# Tuning a minibinder against UPF0125 protein G3A44_02780

The target is UPF0125 protein G3A44_02780, from Betaproteobacteria: MGVNPVLNVTVAYSPVPAQVDQVALRLPAGSTLVQALQASGLPERHGLGPLESLKAGVWMKLRPLDTPLRDQDRVEIYRPLKVDPKEARRQRYRRSKATVAEGERPAA

The starting binder has 64 residues in three helices: QSEREGMEALAAMVAEAPEMEPFGVGLYTEFLDLVRREGLSPSRALAIVRRRFRELRDEYRRQQ

Backbone model:
Amino acid sequence: MGVNPVLNVTVAYSPVPAQVDQVALRLPAGSTLVQALQASGLPERHGLGPLESLKAGVWMKLRPLDTPLRDQDRVEIYRPLKVDPKEARRQRYRRSKATVAEGERPAA
Amino acid sequence: QSEREGMEALAAMVAEAPEMEPFGVGLYTEFLDLVRREGLSPSRALAIVRRRFRELRDEYRRQQ
């Protein structure tokens, strides 16, 4: 029998520098990093894509998504690594499609 | 407002070490927790988080 059958953890995501969205959770002992991400609602709230594609960790150390959590863990979702030029081009295209009027033109 | 200034200072510090940019969330979270949950002044919380960031960055660079 473990010391604490319930884990009290937090999950945080920073959508832009100097901003954070944080959620406190109570999870069963044995819960994993990915289960905390899903329970937090942050991937859905911020449109972060499939859970399996996320980079996440605990206390600023990247961890596999199946990592078992410990009580008082601070779970963090890290922003995606920079993509190659083709993927960056796709991301920009998707953003311009979401902007209904004429898209912003980058400065020359 | 002091809280906002602290968050901006952390973001500026991360910008100086861009390999640590994915971990900015951890710095911001730690800072906010110290201020909001533990009741530290933004100035004290910033000092603590800056020190922890430097230690983490140095450790990360040693592992590269």

The site spans target strands carrying A12, Y13, Q22, R74, E76 and Y78, and loops carrying S14, P17, A18, V20, M60, R79 and L81. The binder lays helix 2 across this surface, while helix 1 meets target P17 and A18.

All structures here come from modelling, and their effects on binding are computed rather than measured. Each step mutates the parent, the best binder so far. Residues belong to the binder unless marked as the target's.

## G24->A, D33->R and V49->A

D33 in helix 2 forms a salt bridge with target R74, while G24 and V49 have no stable partners. What happens when its charge is reversed and the other two become alanine?

The predicted effect is about neutral, and the parent stays. R33 puts a positive charge beside target R74, which suggests that the original bridge is dispensable.

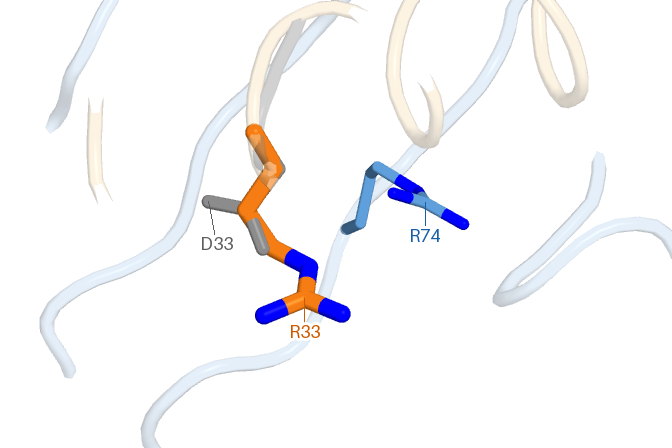
D33->R beside target R74, with the old side chain gray, the new one orange and target residues blue. Dashes in these pictures mark polar contacts in a single prediction; the discussion ignores those that don't recur across predictions.

## V25->K, T29->L and D33->W

In helix 2, V25 nestles against target A12, Y13, S14, E76 and Y78, T29 grazes target A12, V20 and Q22, and D33 pairs with target R74. How do three larger side chains fare?

The variant is predicted to bind far worse, with no reliable placement on the target. Burying a charged lysine at position 25 is a plausible cause, though it is not tested alone.

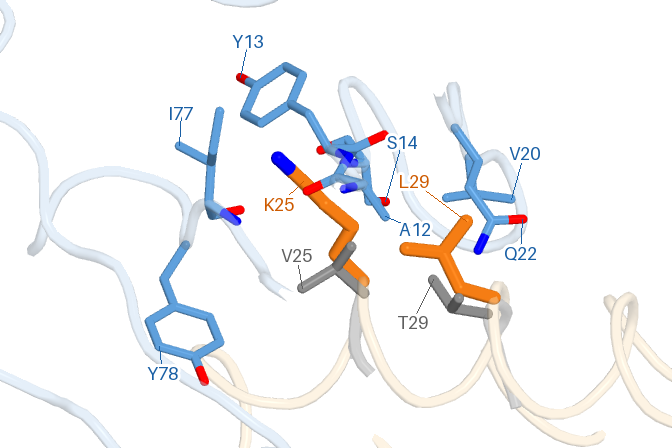
V25->K and T29->L overlaid on the parent's pose, with target A12, Y13, V20 and Y78.

## E8->K and Y28->F

E8 in helix 1 brushes target A18. Y28 lies against target S14, P17, A18 and V20 and hydrogen-bonds to that alanine's backbone. Do the former's charge and the latter's hydroxyl matter?

Predicted binding is essentially unchanged, so the parent remains. K8 makes no lasting contact, and F28 loses the hydrogen bond but keeps the packing. The ring probably does most of the work.

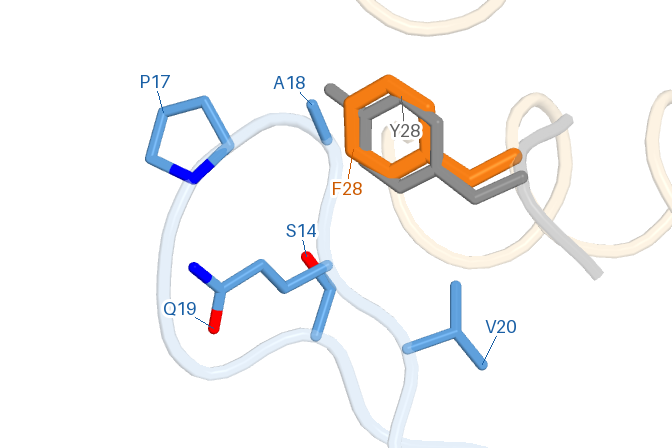
Y28->F with target S14, P17, A18, Q19 and V20.

## T29->V and L32->Q

T29 only skims target A12, V20 and Q22, and L32, a turn further on, skims target V20. What if the first becomes nonpolar and the second polar?

This design is predicted to bind better and becomes the parent. V29 settles against target V20, Q22 and R74, while Q32 stays peripheral. Trading a hydroxyl for a methyl likely improves packing, although Q32 may contribute.

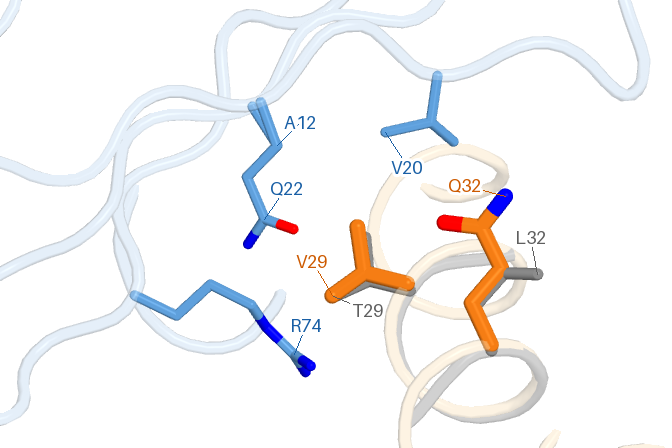
T29->V and L32->Q with target A12, V20, Q22 and R74, the old binder overlaid on the new pose.

## V29->L, Y60->I and Q64->E

V29 now rests on target V20, Q22 and R74, whereas Y60 and Q64 at the binder's far end lack steady contacts. What comes of lengthening residue 29 while changing both?

The mutations are predicted to impair binding and are dropped. L29 gains target A12 but loses target Q22, so leucine may fit less well. I60 and E64 remain unengaged.

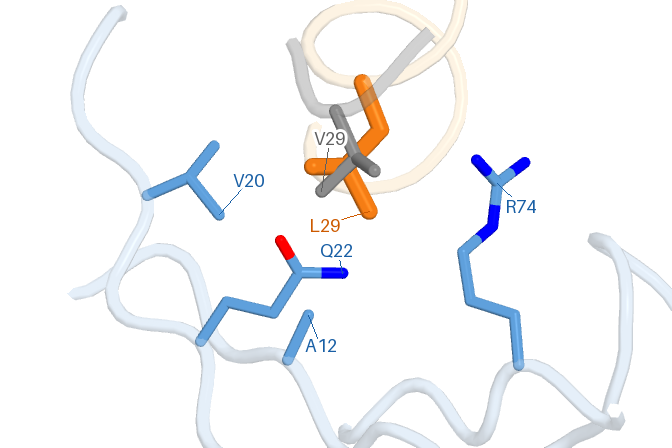
V29->L with target A12, V20, Q22 and R74.

## M7->S, P18->W and Q64->W

M7 in helix 1 leans on target A18, P18 in helix 2 grazes target L81, and Q64 is free. How does the binder respond to a serine and two tryptophans?

The predicted effect is strongly negative, and no convincing complex emerges. Lost methionine packing or added bulk could be responsible, but the causes cannot be separated.

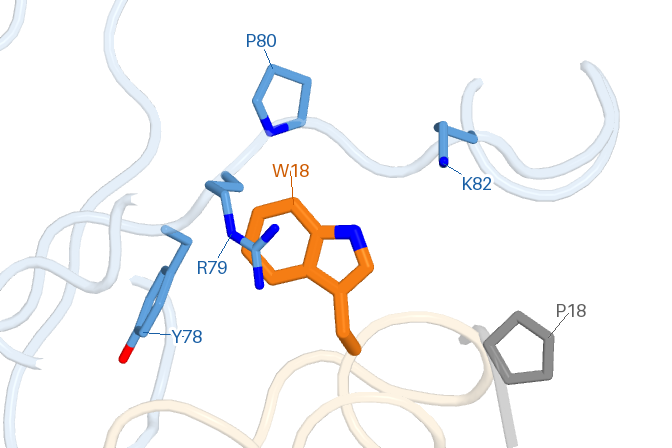
P18->W overlaid on the parent's pose, near target Y78, R79, P80 and K82.

## P22->F, V25->F and Q63->E

P22 in helix 2 touches target Y78 and L81, V25 sits between the target strands bearing A12 and Y78, and Q63 in helix 3 has no partner. What do two aromatic rings and an extra acid do?

They are predicted to impair binding severely, leaving the binder's position uncertain. The space around V25 may be too small for phenylalanine, though F22 could also interfere.

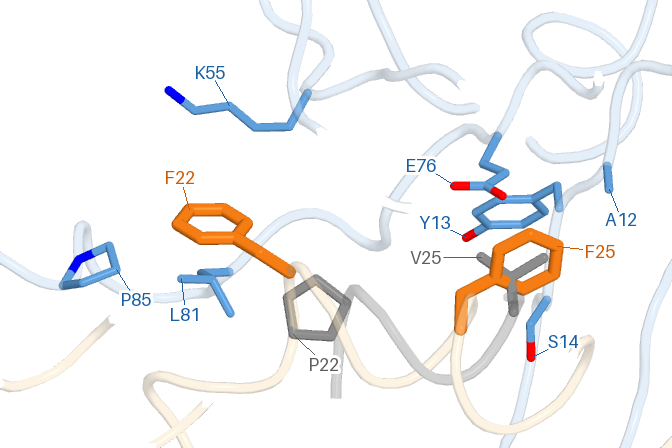
V25->F and P22->F with target A12, Y13, S14, E76 and L81.

## E21->R and V25->Y

E21 in helix 2 forms a salt bridge with target R79, next to where V25 meets target Y78. What follows from arginine and tyrosine here?

The design is predicted to bind much worse and has no trustworthy pose. Charge repulsion and crowding at position 25 are both reasonable explanations.

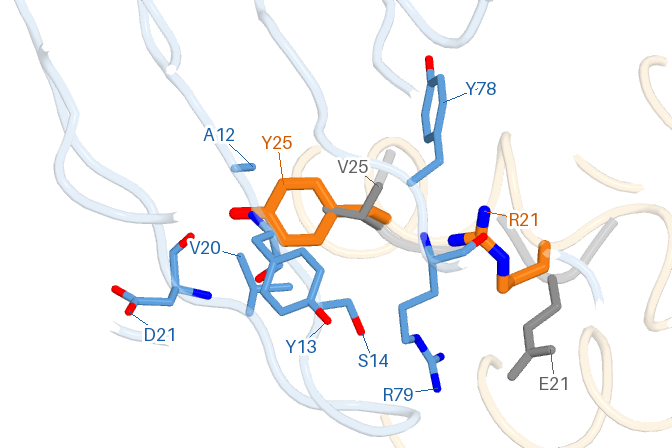
V25->Y and E21->R overlaid on the parent's pose, with target A12, Y13, Y78 and R79.

## L27->E and Q63->E

L27 in helix 2 presses against target M60, while Q63 makes no regular contact. How does glutamate do at both positions?

The predicted effect is negative, so the parent is kept. E27 scarcely reaches target M60, and E63 finds no partner. A carboxylate is probably a poor substitute for leucine beside a greasy methionine.

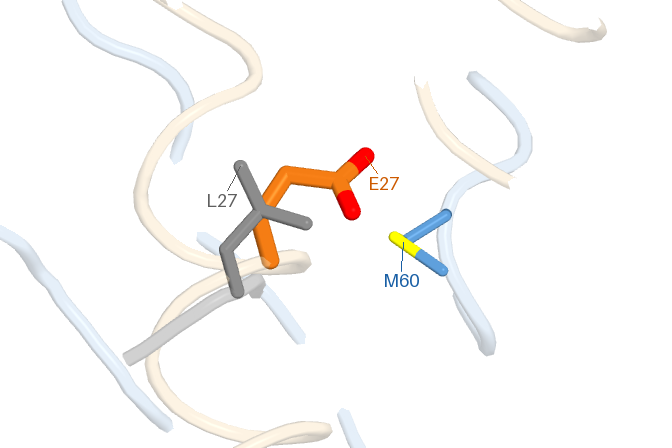
L27->E beside target M60.

## E21->A and Q64->Y

E21 lies along target R79 and pairs with its charge, while terminal Q64 is unattached. What if one shrinks and the other gains a ring?

The pair is predicted to impair binding and is discarded. A21 loses touch with the target, and Y64 reaches target P85. That new contact apparently cannot repay the lost salt bridge.

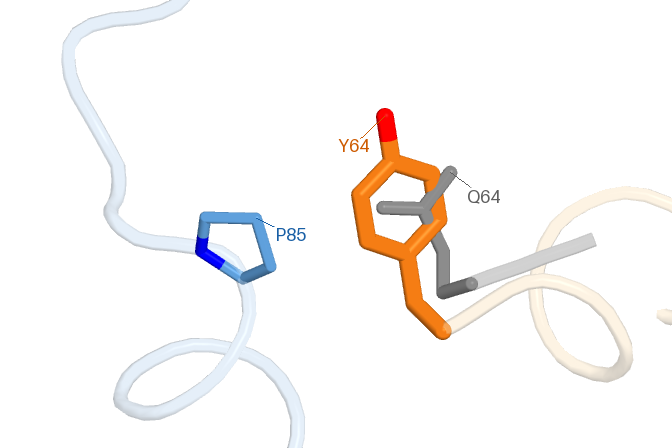
Q64->Y near target P85, the old binder overlaid on the new pose.

## A11->T and E30->Q

A11 in helix 1 fits against target P17 and A18, and E30 in helix 2 bridges to target R74. What is the effect of enlarging one and neutralizing the other?

The variant is predicted to bind worse. T11 keeps the same neighbors, Q30 trades its bridge for contact with target M60, and Y28 loses its hydrogen bond. Either the missing charge or a nudge to the target loop could explain the decline.

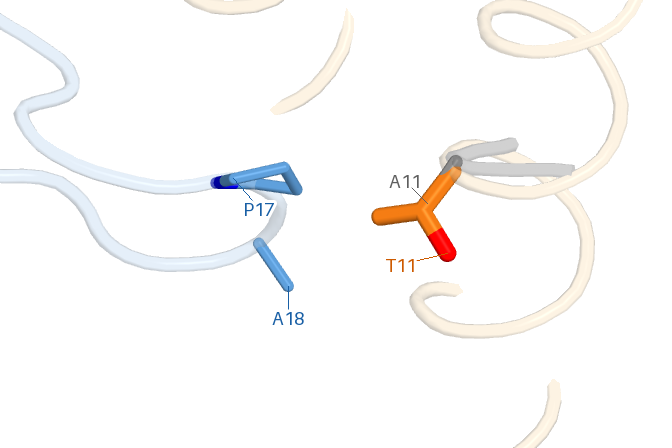
A11->T with target P17 and A18, the old binder overlaid on the new pose.

## E19->D and P22->H

Early in helix 2, E19 just reaches target L81, and P22 rests on target Y78 and L81. How do a shorter acid and a histidine perform?

The predicted effect is positive, and both mutations carry forward. H22 keeps proline's partners, while D19 meets target P85 and A88 and forms a salt bridge with target R92. This wider footprint may account for the gain, even though F23 leaves target Y78.

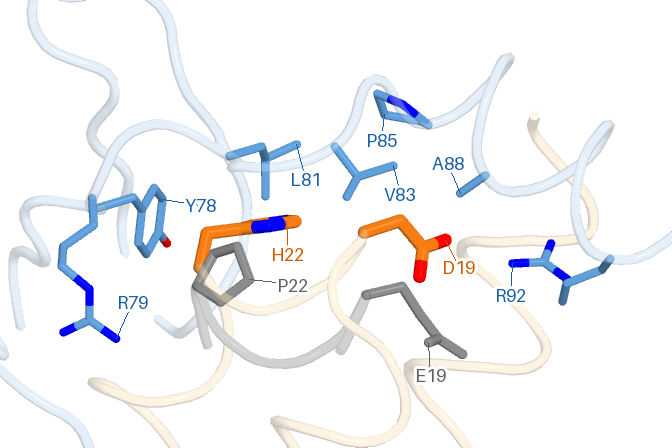
E19->D and P22->H with target Y78, L81, P85, A88 and R92.

## H22->P and V29->T

H22 contacts target Y78 and L81, and V29 contacts target V20, Q22 and R74. What happens when both return to their starting identities?

The reversal is predicted to impair binding and is not kept. P22 holds the same partners, but T29 retains only target R74, and D19 lets go of target A88 and R92. The thinner packing fits a preference for valine at 29, without proving it.

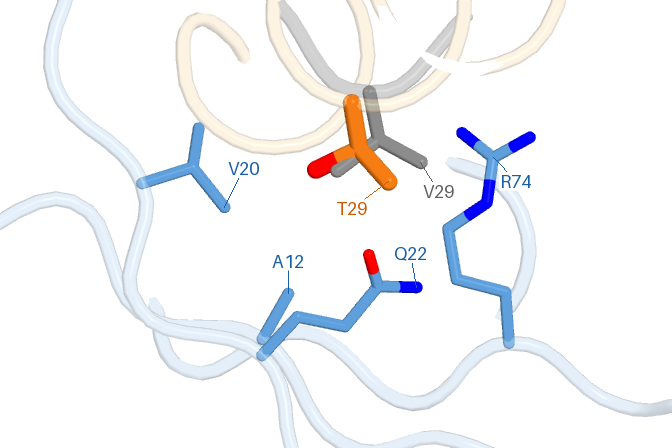
V29->T with target A12, V20, Q22 and R74.

## Y60->F and Q64->V

In the current parent, Y60 of helix 3 lightly touches target L81 and P85, and Q64 brushes target P85 and R89. What does a more hydrophobic tail do?

It is predicted to impair binding. V64 sits on target P85, but F60 disengages, and D19 loses target A88 and R92. The original tail may help position this edge of the interface.

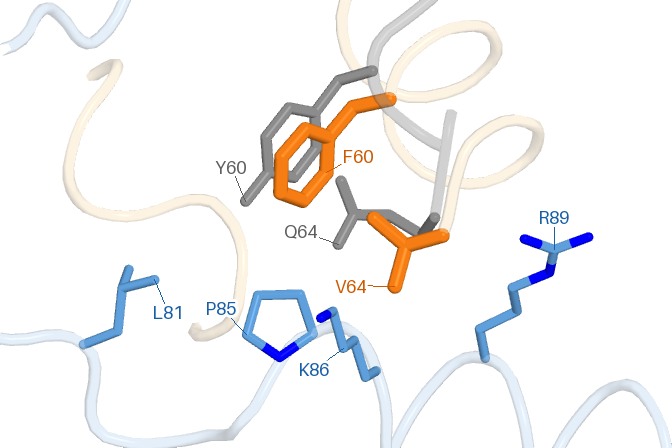
Q64->V and Y60->F with target L81, P85, K86 and R89.

## F23->D and Y28->F

F23 in helix 2 leans on target M60, and Y28 covers target S14, P17 and A18 with its hydrogen bond intact. What if one ring becomes an acid and the other sheds its hydroxyl?

The predicted effect is negative. D23 meets target Y78 and bonds to both the backbone and the charge of target R79, but E21 loses its own bridge there. F28 keeps its packing and was tolerated earlier, so suspicion falls on D23, which may simply displace a useful partner.

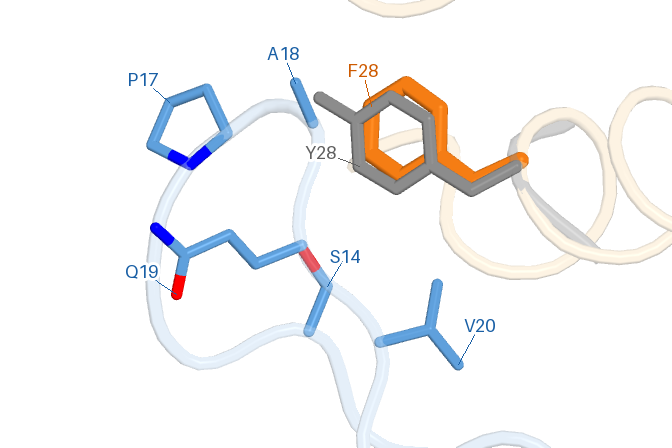
Y28->F with target S14, P17, A18, Q19 and V20.

## L27->Y, E30->D and R52->K

Target M60 supports L27 and is grazed by R52 of helix 3, while E30 both lies against and bridges to target R74. How does a new ring fare alongside two charge-preserving swaps?

This variant is predicted to bind worse. Y27 and K52 keep similar contacts, and D30 keeps the bridge but loses the packing. Aspartate's shorter reach may matter, though the contacts offer little to go on.

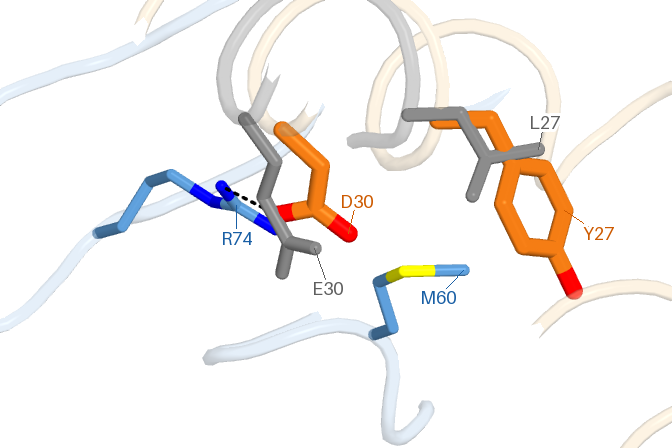
E30->D and L27->Y with target M60 and R74.

## V29->L and L56->M

V29 sits against target V20, Q22 and R74, and L56 in helix 3 against target M60. What results from two conservative hydrophobic swaps?

The design is predicted to bind far worse. Both residues keep their partners and E30 stops packing against target R74, which hardly explains so large a drop. Leucine at 29 has, however, now appeared in two losing variants.

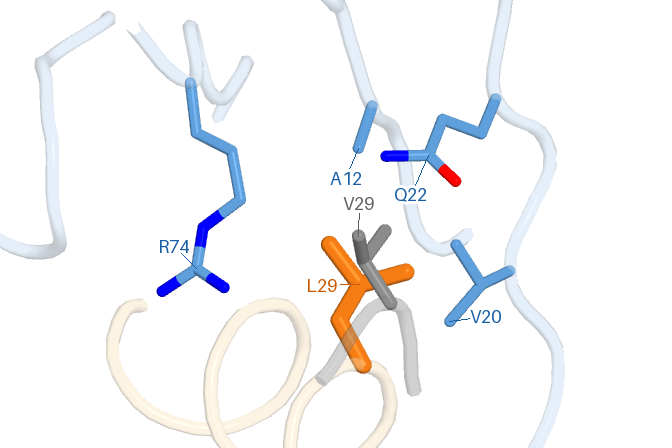
V29->L with target A12, V20, Q22 and R74.

## H22->M, V29->Y and E30->Y

H22 touches target Y78 and L81, V29 touches target V20, Q22 and R74, and E30 pairs with that same arginine. What do a methionine and two tyrosines bring?

The predicted effect is sharply negative. M22 loses target L81, Y29 leaves target V20 and hydrogen-bonds to target T10, and Y30 turns to target M60 while D33 takes over the salt bridge. The large rings probably disturb the close fit of helix 2.

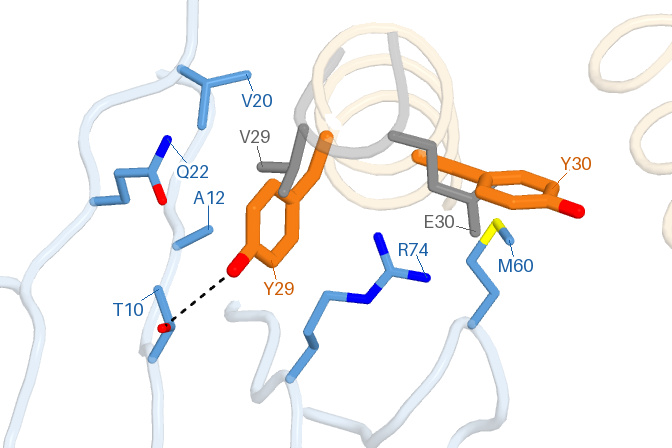
V29->Y and E30->Y with target T10, A12, V20, Q22, M60 and R74.

## M20->L, H22->P and L56->W

M20 in helix 2 skims target L81, H22 rests on target Y78 and L81, and L56 meets target M60. How do leucine, proline and tryptophan work together?

They are predicted to improve binding, and all three are kept. W56 lies against target M60 and hydrogen-bonds to its backbone, P22 adds target R79, and L20 has no stable contact. F23 shifts from target M60 to Y78, and D19 loses its bridge to target R92. Tryptophan's mix of a broad surface and a hydrogen-bond donor is a plausible source of the gain, but it is not isolated.

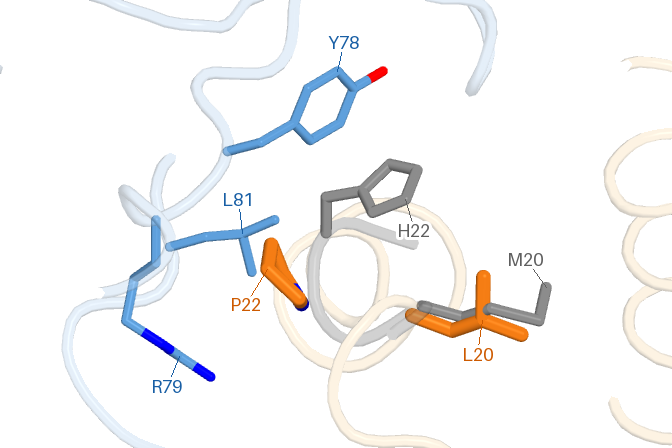
H22->P and M20->L with target Y78, R79 and L81.

## What this target wants

The best design carries E19->D, M20->L, T29->V, L32->Q and L56->W. It has a confidently modelled interface and is predicted to bind far better than the start.

Its sequence is: QSEREGMEALAAMVAEAPDLEPFGVGLYVEFQDLVRREGLSPSRALAIVRRRFREWRDEYRRQQ

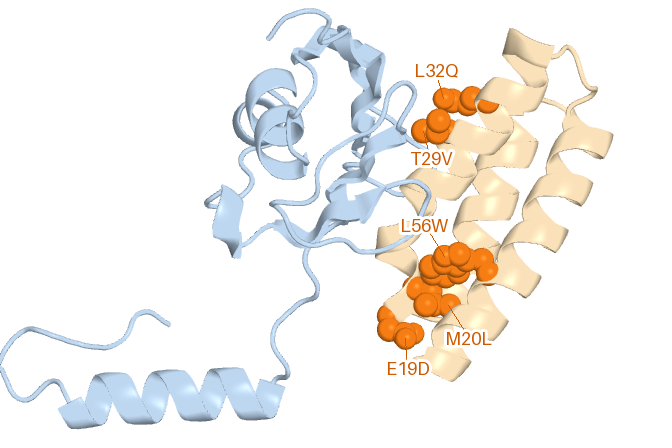
The final complex, with the target pale blue, the binder pale orange and side chains that differ from the start as orange spheres.

The predictions favor compact, nonpolar side chains in the middle of helix 2: V25 between the target strands, and V29 against target V20, Q22 and R74. Around them, they favor an aromatic ring at 28 for the target's P17 loop, an acid at 21 for target R79, and L27 and W56 on target M60. Position 22 accepts proline or histidine, and M7 and A11 provide support from helix 1. Variants that replace E30 all fare worse, although its salt bridge is not a steady feature of the final model.

The predictions disfavor bulk or charge at 25, larger residues at 29, acids at 23 or 27, and loss of the acid at 21. Because mutations always arrive in groups, these preferences are inferences, best supported at positions 25 and 29, where several steps agree.